# Antibody Fv variants against a MarR family DNA-binding transcriptional regulator from Cytophagales

Target: MPKEEFNPLALKEQICFPIYATSRLITRLYQPLLDEIGLTYTQYLVMMVLWENDNQKVTEIGNRLFLNTNTLTPLLNKLIQKKLISKQRDESDERAFIVTLSEEGKAMKTSAECIPEKLAQSVDIPLEEVALVKSAMWKFLNSVRD

Starting design, numbered sequentially along each chain: VH: QVQLQESGPGLVKPSETLSLTCTVSGFSPSTSSVHWVRQAPGKGLEWLGVIIVAEYTYYNTPFTSRLTISVDTSKNQFSLKLSSVTAADTAVYYCARSGLYAMNHWGQGTLVTVSS VL: EIVLTQSPDFQSVTPKEKVTITCRASQSVFKKLHWYQQKPDQSPKLLIKHATESASGIPSRFSGSGSGTDFTLTINSLEAEDAATYYCQQTNGLKYTFGQGTKLEIK

Predicted starting complex, target first:
């Protein structure tokens, strides 16, 4: 083959496409595991935030997950319908809402504890390489957040 | 030439905390993983945990409440702390280095006896 | 937890014989399976990494095979110095495990 011209728009040259594709494919790998506890991936993310620290403002959850309130509110409503969380107006700030785990939501943490291990066991990548990718992705997120 | 050396007290009283240091040379803590493995007298190898690239720690399930693995990268020293020890924690303790998968360099090991 | 079961637990062997040790995982570990040799009063020594790759300085009589759940360590023409305990180890997922060990002794 003759030399090929560099194409800055070639899909293989894009750093952002592997990030996007990996996000989609990892979410798909999660779904069979999450079906056992009845959650979508984004619902699972909300629950993980609350399992770390319960009783958070909707805006705080949104900031942790890089989601605006308009995107987060439907997720919270689904979790309320599943009886995993409740949402109450903050007594000290009438414009804020506090999200709290129910007893079912607290109990689900035990059922979910195996999911990170099972996901890690389903991919053929060294854990050291995963750790390096994680570190690089957080540096990127911190450089573009706000 | 990669080297790892375990050090610490050889005798620990029950209910106290076992504390060990692994001093390393010949590799960067930031590009490798360091594992702790123990072997009770006459028994097999038991993986305790790992610190990966000086940042991420993972522990074997029975030890998650009692075990802390850490690193001081400025001193090239890894630490193991195991709380609330009993006679069942008597073992030779090893630290070992891996690049991507296997533990290709091991320390000499240090015997820790838990006895009153 | 991924359990590794080695077979046999113990074997008495004659020099120059071919020795086979198996390791069976309770679930697939791909090729994230490694073999170690431990002589009395010594630290473990890596023999085979990633199921089939010899570690540096390991004699060619040692070889590994397998993937998924079934793995084999082979010593082709045993030497007296190979009397030791052999362990398989898996590194799939976040928590690693060792097999229970196989002790080889010379007749």
């Amino acid at each position: 083959m003759p030399k090929e011209e560099f194409n800055p728009l070639a899909l293989k040259e894009q750093i952002c496409f592997p990030i996007y594709a990996t996000s989609r494919l990892i979410t798909r790998l999660y779904q069979p595991l999450l079906d056992e506890i009845g959650l979508t991936y984004t619902q699972y993310l909300v629950m993980m935030v609350l399992w770390e620290n319960d009783n958070q403002k909707v805006t705080e959850i949104g900031n942790r997950l890089f989601l605006n309130t308009n995107t987060l509110t439907p997720l919270l409503n689904k979790l309320i319908q599943k009886k995993l969380i409740s949402k109450q107006r903050d007594e000290s700030d009438e414009r804020a809402f506090i999200v709290t785990l129910s007893e079912e939501g607290k109990a689900m943490k035990t059922s979910a504890e195996c999911i990170p291990e099972k996901l890690a066991q389903s991919v053929d990548i060294p854990l050291e390489e995963v750790a390096l990718v994680k570190s690089a992705m957080w540096k990127f997120l911190n450089s573009v957040r706000d | 030439q990669v080297q790892l050396q375990e050090s610490g007290p050889g005798l620990v009283k029950p209910s106290e905390t076992l504390s060990l240091t692994c001093t390393v040379s010949g590799f960067s803590p930031s590009t490798s993983s360091v594992h702790w493995v123990r072997q009770a007298p006459g028994k097999g190898l038991e993986w305790l945990g790992v610190i990966i690239v000086a940042e991420y720690t993972y522990y074997n399930t029975p030890f998650t409440s009692r075990l802390t693995i850490s690193v001081d990268t400025s001193k090239n020293q890894f630490s193991l702390k195991l709380s609330s020890v009993t006679a069942a924690d008597t073992a030779v303790y090893y630290c070992a280095r891996s690049g991507l998968y296997a533990m290709n360099h091991w320390g000499q090991g240090t015997l820790v006896t838990v006895s009153s | 937890e991924i359990v590794l079961t080695q077979s046999p637990d113990f074997q008495s062997v004659t020099p120059k014989e071919k020795v086979t040790i198996t390791c069976r995982a309770s679930q697939s570990v791909f090729k994230k399976l490694h073999w170690y040799q431990q002589k009395p009063d010594q630290s473990p020594k890596l023999l085979i990494k990633h199921a089939t790759e010899s570690a540096s300085g390991i004699p060619s009589r040692f070889s590994g095979s397998g993937s998924g759940t079934d793995f084999t360590l082979t010593i082709n023409s045993l030497e007296a110095e190979d009397a030791a305990t052999y362990y398989c180890q898996q590194t799939n997922g976040l928590k690693y495990t060792f097999g229970q060990g196989t002790k080889l002794e010379i007749k």

All structures and binding changes here are computed predictions, not laboratory measurements.

## Variant 1: VL Leu94Gln

Problem: VL Leu94, in CDR-L3, touches target Pro116, Glu117, Ala120 and Leu127, and its backbone hydrogen-bonds to Glu117. Is Leu94Gln a predicted gain, loss or neutral for binding?

Solution: A predicted gain, and the edit is carried forward. Gln94 keeps the backbone bond and the Ala120 contact, while the VL Lys95 backbone gains a bond to target Glu117. A polar residue may help the loop settle beside this acidic side chain.

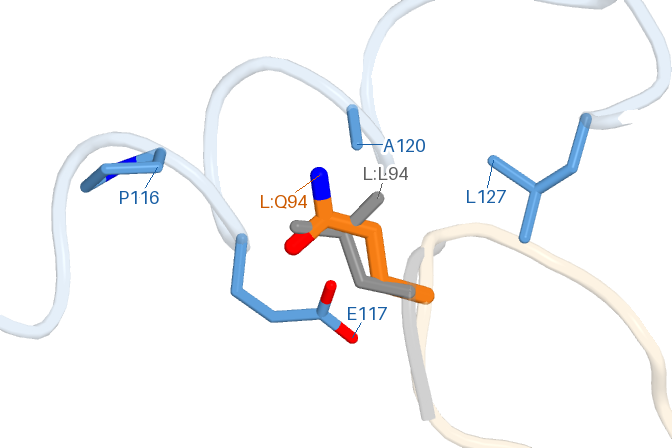
VL Leu94Gln, old side chain gray and new orange, with target Pro116, Glu117, Ala120 and Leu127 in blue. In every panel, a dashed line is a polar contact in that particular model; only those that persist from model to model count as bonds in the text.

## Variant 2: VH Ser98Val/VL Phe30Val

Problem: VH Ser98, in CDR-H3, grazes target Glu128. VL Phe30, in CDR-L1, lies against target Ser122, Val123 and Asp124. If only predicted improvements qualify, does valine at both positions make the cut?

Solution: It doesn't; predicted binding falls sharply, and the binder cannot be placed reliably. Losing either the hydroxyl or the aromatic ring could be responsible.

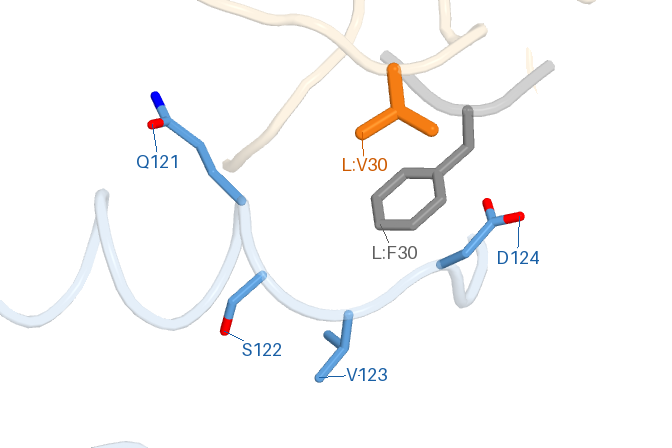
VL Phe30Val with target Gln121 through Asp124.

## Variant 3: VH Leu100Met

Problem: VH Leu100, in CDR-H3, brushes target Pro126, Glu128 and Glu129. Is Leu100Met predicted to make a weaker or stronger partner?

Solution: Apparently neither. Methionine rests against target Pro126, but one hydrophobic side chain seems to serve about as well as the other. Leucine stays.

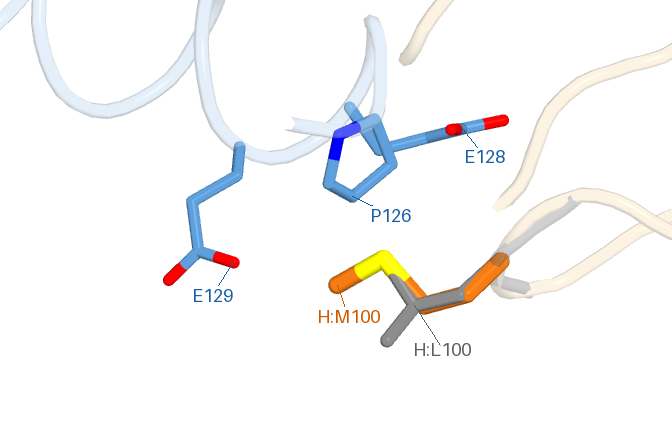
VH Leu100Met with target Pro126, Glu128 and Glu129.

## Variant 4: VH Ile52Gln/Gly99Asn

Problem: VH Ile52, in CDR-H2, contacts target Leu127 and Glu128, and VH Gly99, in CDR-H3, skims Glu128. Is Ile52Gln/Gly99Asn expected to bind more tightly than the running best?

Solution: No; predicted binding is weaker. Gln52 touches target Leu127 and Ala131 and bonds to the Leu127 backbone, while Asn99 still only skims Glu128. VH Val53 gains contact with target Ala131 and Leu132, and VH Tyr58 bonds to target Lys134. These additions do not explain the loss, and neither edit can be singled out.

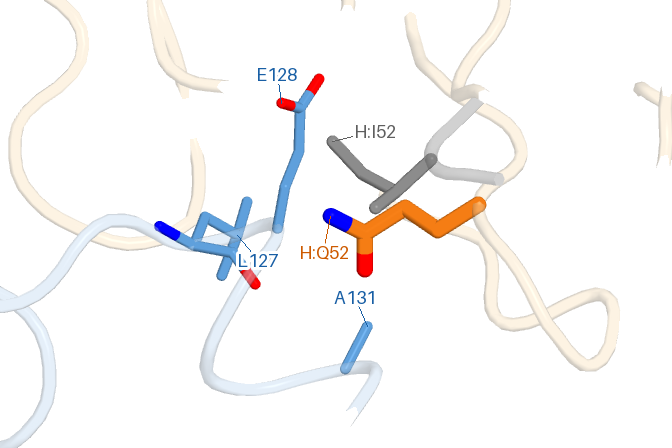
VH Ile52Gln with target Leu127, Glu128 and Ala131.

## Variant 5: VH Val53Leu/Tyr56Phe

Problem: In CDR-H2, VH Val53 just reaches target Ala131, and VH Tyr56 leans on target Ala131 and Lys134. Is Val53Leu/Tyr56Phe a predicted gain, loss or neutral?

Solution: A predicted gain; both edits join the running best. Leu53 sits against target Ala131 and Leu132, and Phe56 keeps the tyrosine's contacts. Better hydrophobic coverage of this helix is a plausible reason, though either edit could supply the benefit.

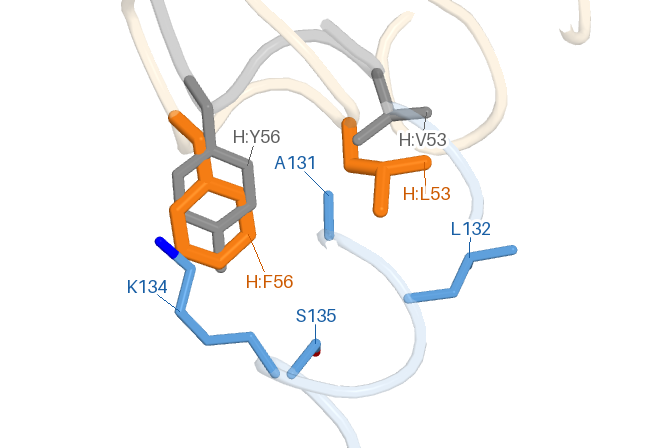
VH Val53Leu/Tyr56Phe with target Ala131, Leu132, Lys134 and Ser135.

## Variant 6: VL Gln94Tyr

Problem: VL Gln94 touches target Ala120 and bonds through its backbone to target Glu117. The budget covers only predicted improvements. Does Gln94Tyr qualify?

Solution: It doesn't; predicted binding goes down. Tyrosine covers target Pro116, Glu117, Ala120 and Leu127, as leucine does, but loses the backbone bond. Both rank below glutamine, suggesting that polar contact with Glu117 matters more than broad packing.

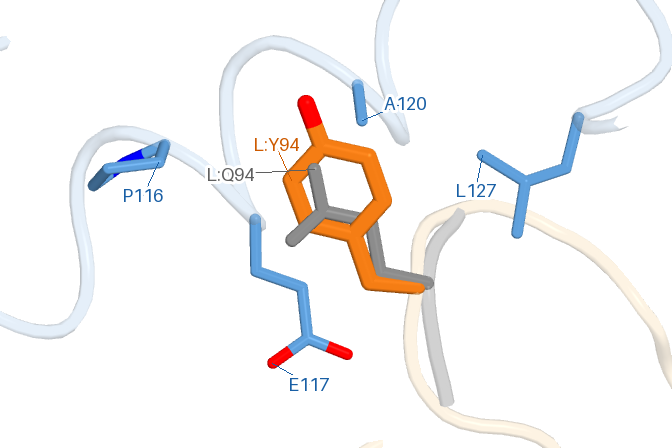
VL Gln94Tyr with target Pro116, Glu117, Ala120 and Leu127.

## Variant 7: VH Ser33Ala

Problem: VH Ser33, in CDR-H1, hydrogen-bonds to target Glu128. Is Ser33Ala modelled as a weaker or stronger partner?

Solution: Neither, it appears, so the running best is unchanged. Alanine touches Glu128 without bonding, and VH Tyr58 gains a hydrogen bond to target Lys134, which may compensate.

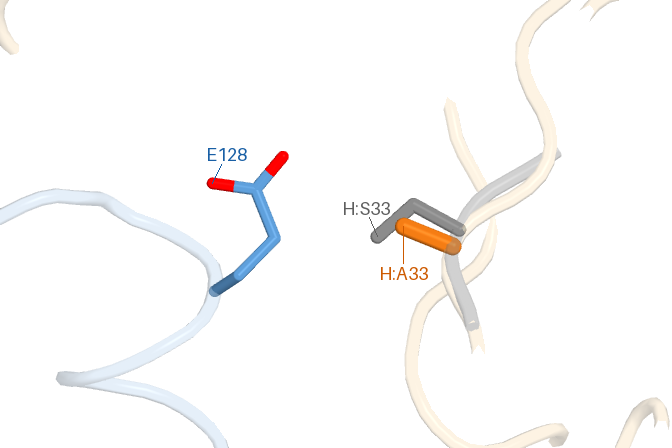
VH Ser33Ala with target Glu128.

## Variant 8: VH Tyr101Gly

Problem: VH Tyr101, in CDR-H3, makes glancing contact with target Pro126 and Glu128. Is Tyr101Gly predicted to bind more tightly than the running best?

Solution: No, computed binding is essentially unchanged, and the running best stands. Glycine grazes Glu128, and VH Leu53 loses its packing against target Ala131. The ring seems to contribute little.

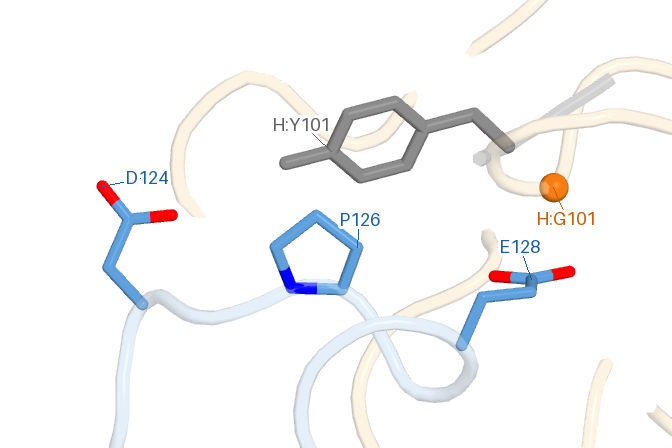
VH Tyr101Gly with target Asp124, Pro126 and Glu128.

## Variant 9: VL Phe30Arg

Problem: VL Phe30 covers target Ser122, Val123 and Asp124. Is Phe30Arg a predicted gain, loss or neutral?

Solution: A large predicted loss, with no dependable model of the complex. Although arginine could in principle pair with target Asp124, this stretch probably prefers a flat ring to a flexible, charged chain.

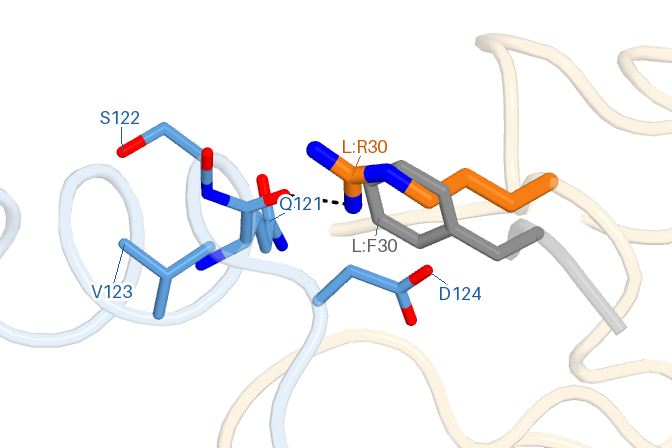
VL Phe30Arg with target Gln121 through Asp124.

## Variant 10: VH Leu100Ser/Tyr101Ser

Problem: VH Leu100 and Tyr101 lightly touch target Pro126 and Glu128, and Leu100 also brushes target Glu129. Does serine at both positions qualify as a predicted improvement?

Solution: It doesn't; predicted binding is flat. Ser100 skims target Glu128, while Ser101 bonds to it through both backbone and side chain. The new bonds may only repay the cost of removing water from these polar groups.

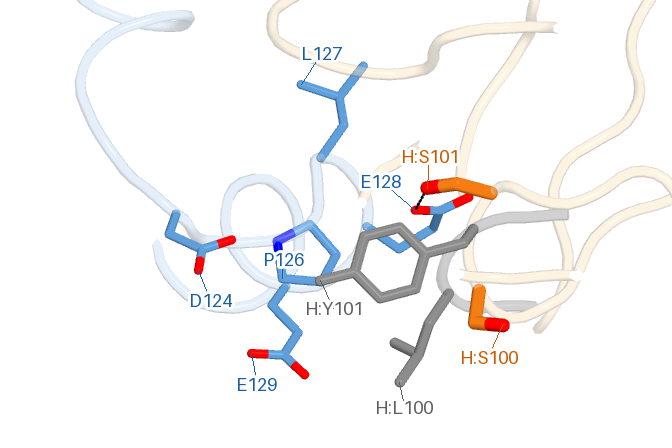
VH Leu100Ser/Tyr101Ser with target Asp124 and Pro126 through Glu129.

## Variant 11: VH Glu55Leu

Problem: VH Glu55, in CDR-H2, scarcely reaches target Ser135. Is Glu55Leu predicted to make a weaker or stronger partner?

Solution: Weaker, by the prediction. Leucine finds no stable contact, and VH Leu53 no longer rests on target Ala131. This peripheral position may suit a water-friendly side chain better.

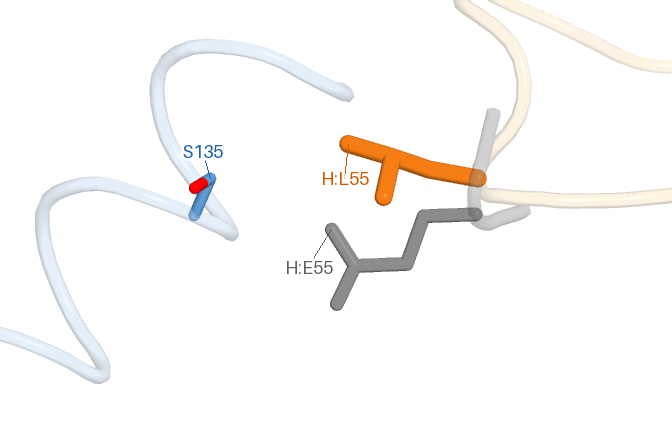
VH Glu55Leu with target Ser135.

## Variant 12: VL Asn92Ser

Problem: VL Asn92, in CDR-L3, lies against target Gln121 and hydrogen-bonds to its backbone. Is Asn92Ser expected to bind more tightly than the running best?

Solution: No; predicted binding is much weaker. Serine only grazes target Glu117 and Gln121, and VH Leu53 loses its packing against target Ala131. Serine is probably too short to make the backbone bond.

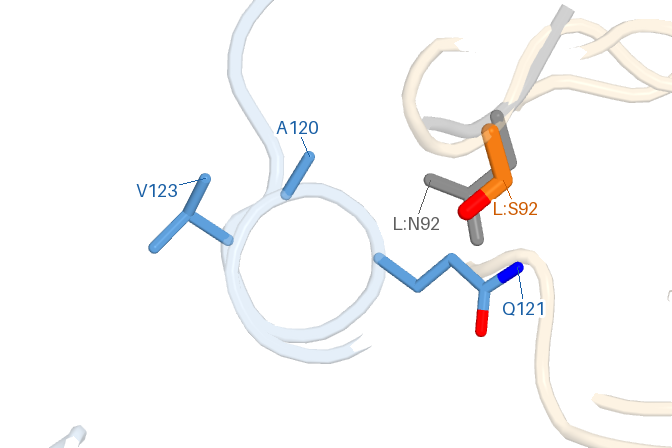
VL Asn92Ser with target Ala120, Gln121 and Val123.

## Variant 13: VH Ser33Ala/Tyr101Gly

Problem: VH Ser33 bonds to target Glu128, and VH Tyr101 brushes target Pro126 and Glu128. Is Ser33Ala/Tyr101Gly a predicted gain, loss or neutral?

Solution: A predicted gain, although each edit alone is neutral, and both are carried forward. Ala33 touches target Glu128, which now accepts hydrogen bonds from the backbones of VH Leu100 and Gly101. VH Tyr58 also bonds to target Lys134. Removing a competing hydroxyl and a bulky ring together may let Glu128 settle against CDR-H3.

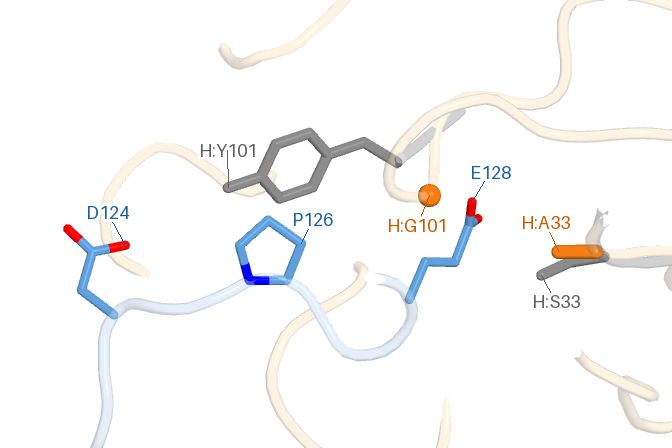
VH Ser33Ala/Tyr101Gly with target Asp124, Pro126 and Glu128.

## Variant 14: VH Glu55Arg/Ser98Tyr

Problem: VH Glu55 skims target Ser135, and VH Ser98 now hydrogen-bonds to target Glu128. Does Glu55Arg/Ser98Tyr fit a budget reserved for predicted improvements?

Solution: It doesn't; predicted binding drops steeply. Arg55 still only skims Ser135. Tyr98 presses on target Glu128, which bonds instead to VH His35 and VL Tyr96, while VH Leu100 loses its hold on target Pro126, Glu128 and Glu129. Crowding by tyrosine is plausible, but the charge reversal may contribute.

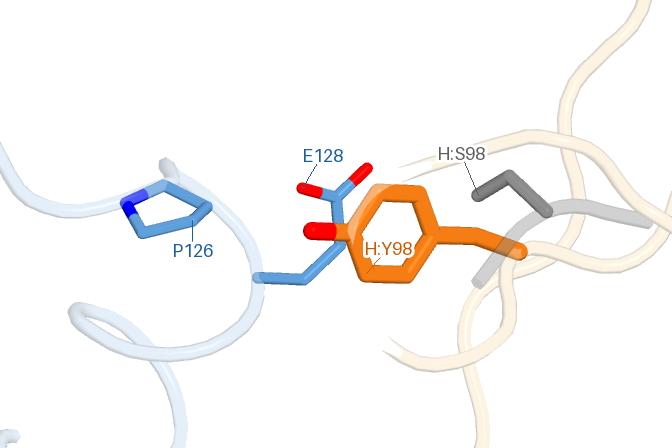
VH Ser98Tyr with target Pro126 and Glu128.

## Variant 15: VL Phe30Tyr

Problem: VL Phe30 rests on target Ser122, Val123 and Asp124. Is Phe30Tyr modelled as a weaker or stronger partner?

Solution: Apparently neither, so phenylalanine stays. Tyrosine keeps the Val123 and Asp124 contacts and bonds to the Ser122 backbone. The shared ring is probably what counts.

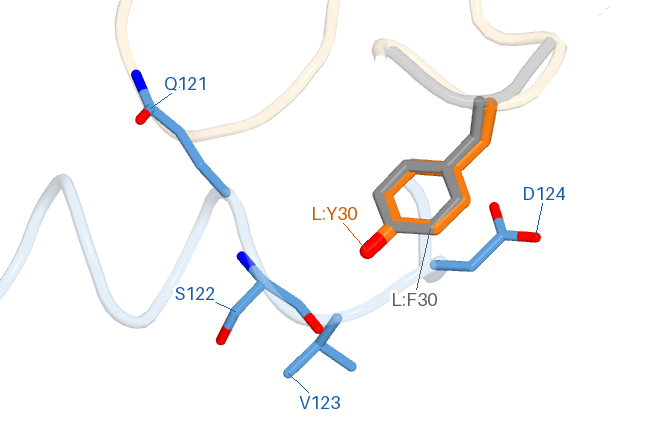
VL Phe30Tyr with target Gln121 through Asp124.

## Variant 16: VL Gly93Tyr

Problem: VL Gly93, in CDR-L3, lightly touches target Glu117, Ala120, Gln121 and Leu127. Is Gly93Tyr predicted to bind more tightly than the running best?

Solution: No; predicted binding is far weaker, and no reliable arrangement emerges. There may be no room for a ring, or the loop may need glycine's backbone freedom.

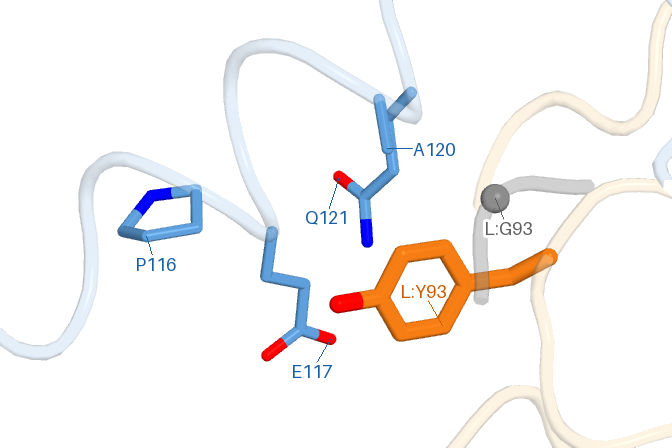
VL Gly93Tyr with target Pro116, Glu117, Ala120 and Gln121.

## The final design

Variant 13 is the overall best, carrying VH Ser33Ala/Val53Leu/Tyr56Phe/Tyr101Gly and VL Leu94Gln. Its predicted binding is far better than the start's, and its interface is modelled with moderate confidence.

Final sequence: VH: QVQLQESGPGLVKPSETLSLTCTVSGFSPSTSAVHWVRQAPGKGLEWLGVIILAEFTYYNTPFTSRLTISVDTSKNQFSLKLSSVTAADTAVYYCARSGLGAMNHWGQGTLVTVSS VL: EIVLTQSPDFQSVTPKEKVTITCRASQSVFKKLHWYQQKPDQSPKLLIKHATESASGIPSRFSGSGSGTDFTLTINSLEAEDAATYYCQQTNGQKYTFGQGTKLEIK

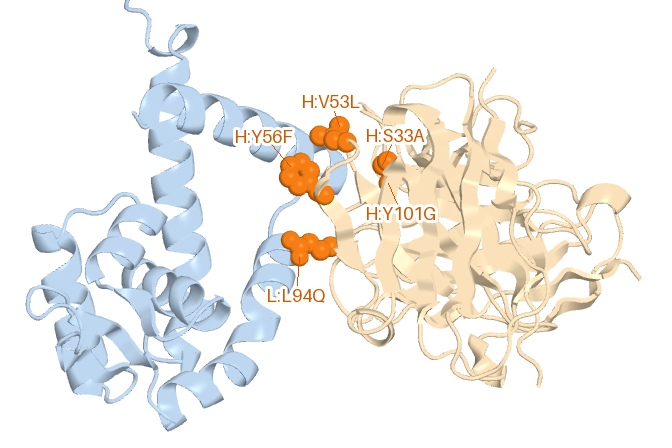
The final complex, target pale blue and binder pale orange, with side chains that differ from the start as orange spheres.

## What this target wants

Along target Glu117 to Ile125, the predictions favor an aromatic ring at VL 30, asparagine at VL 92, glycine at VL 93 and glutamine at VL 94. VL Gln27 bonds to target Gln121, and VL Lys32 to the backbone of target Val123 and Ile125, though neither is varied.

Around target Glu128, they favor room and hydrogen-bond donors: alanine at VH 33 together with glycine at VH 101, serine at VH 98, and an accessible CDR-H3 backbone. The VH 100 side chain appears more forgiving. Along target Leu127 to Ser135, they favor hydrophobic residues at VH 52, 53 and 56, on the evidence of paired edits, with glutamate retained at VH 55.

The predictions argue against removing the VL 30 ring, shortening VL 92, putting a ring at VL 93 or 94, or making VH 55 hydrophobic. Enlarging VH 98 also looks risky, though it is never tested alone.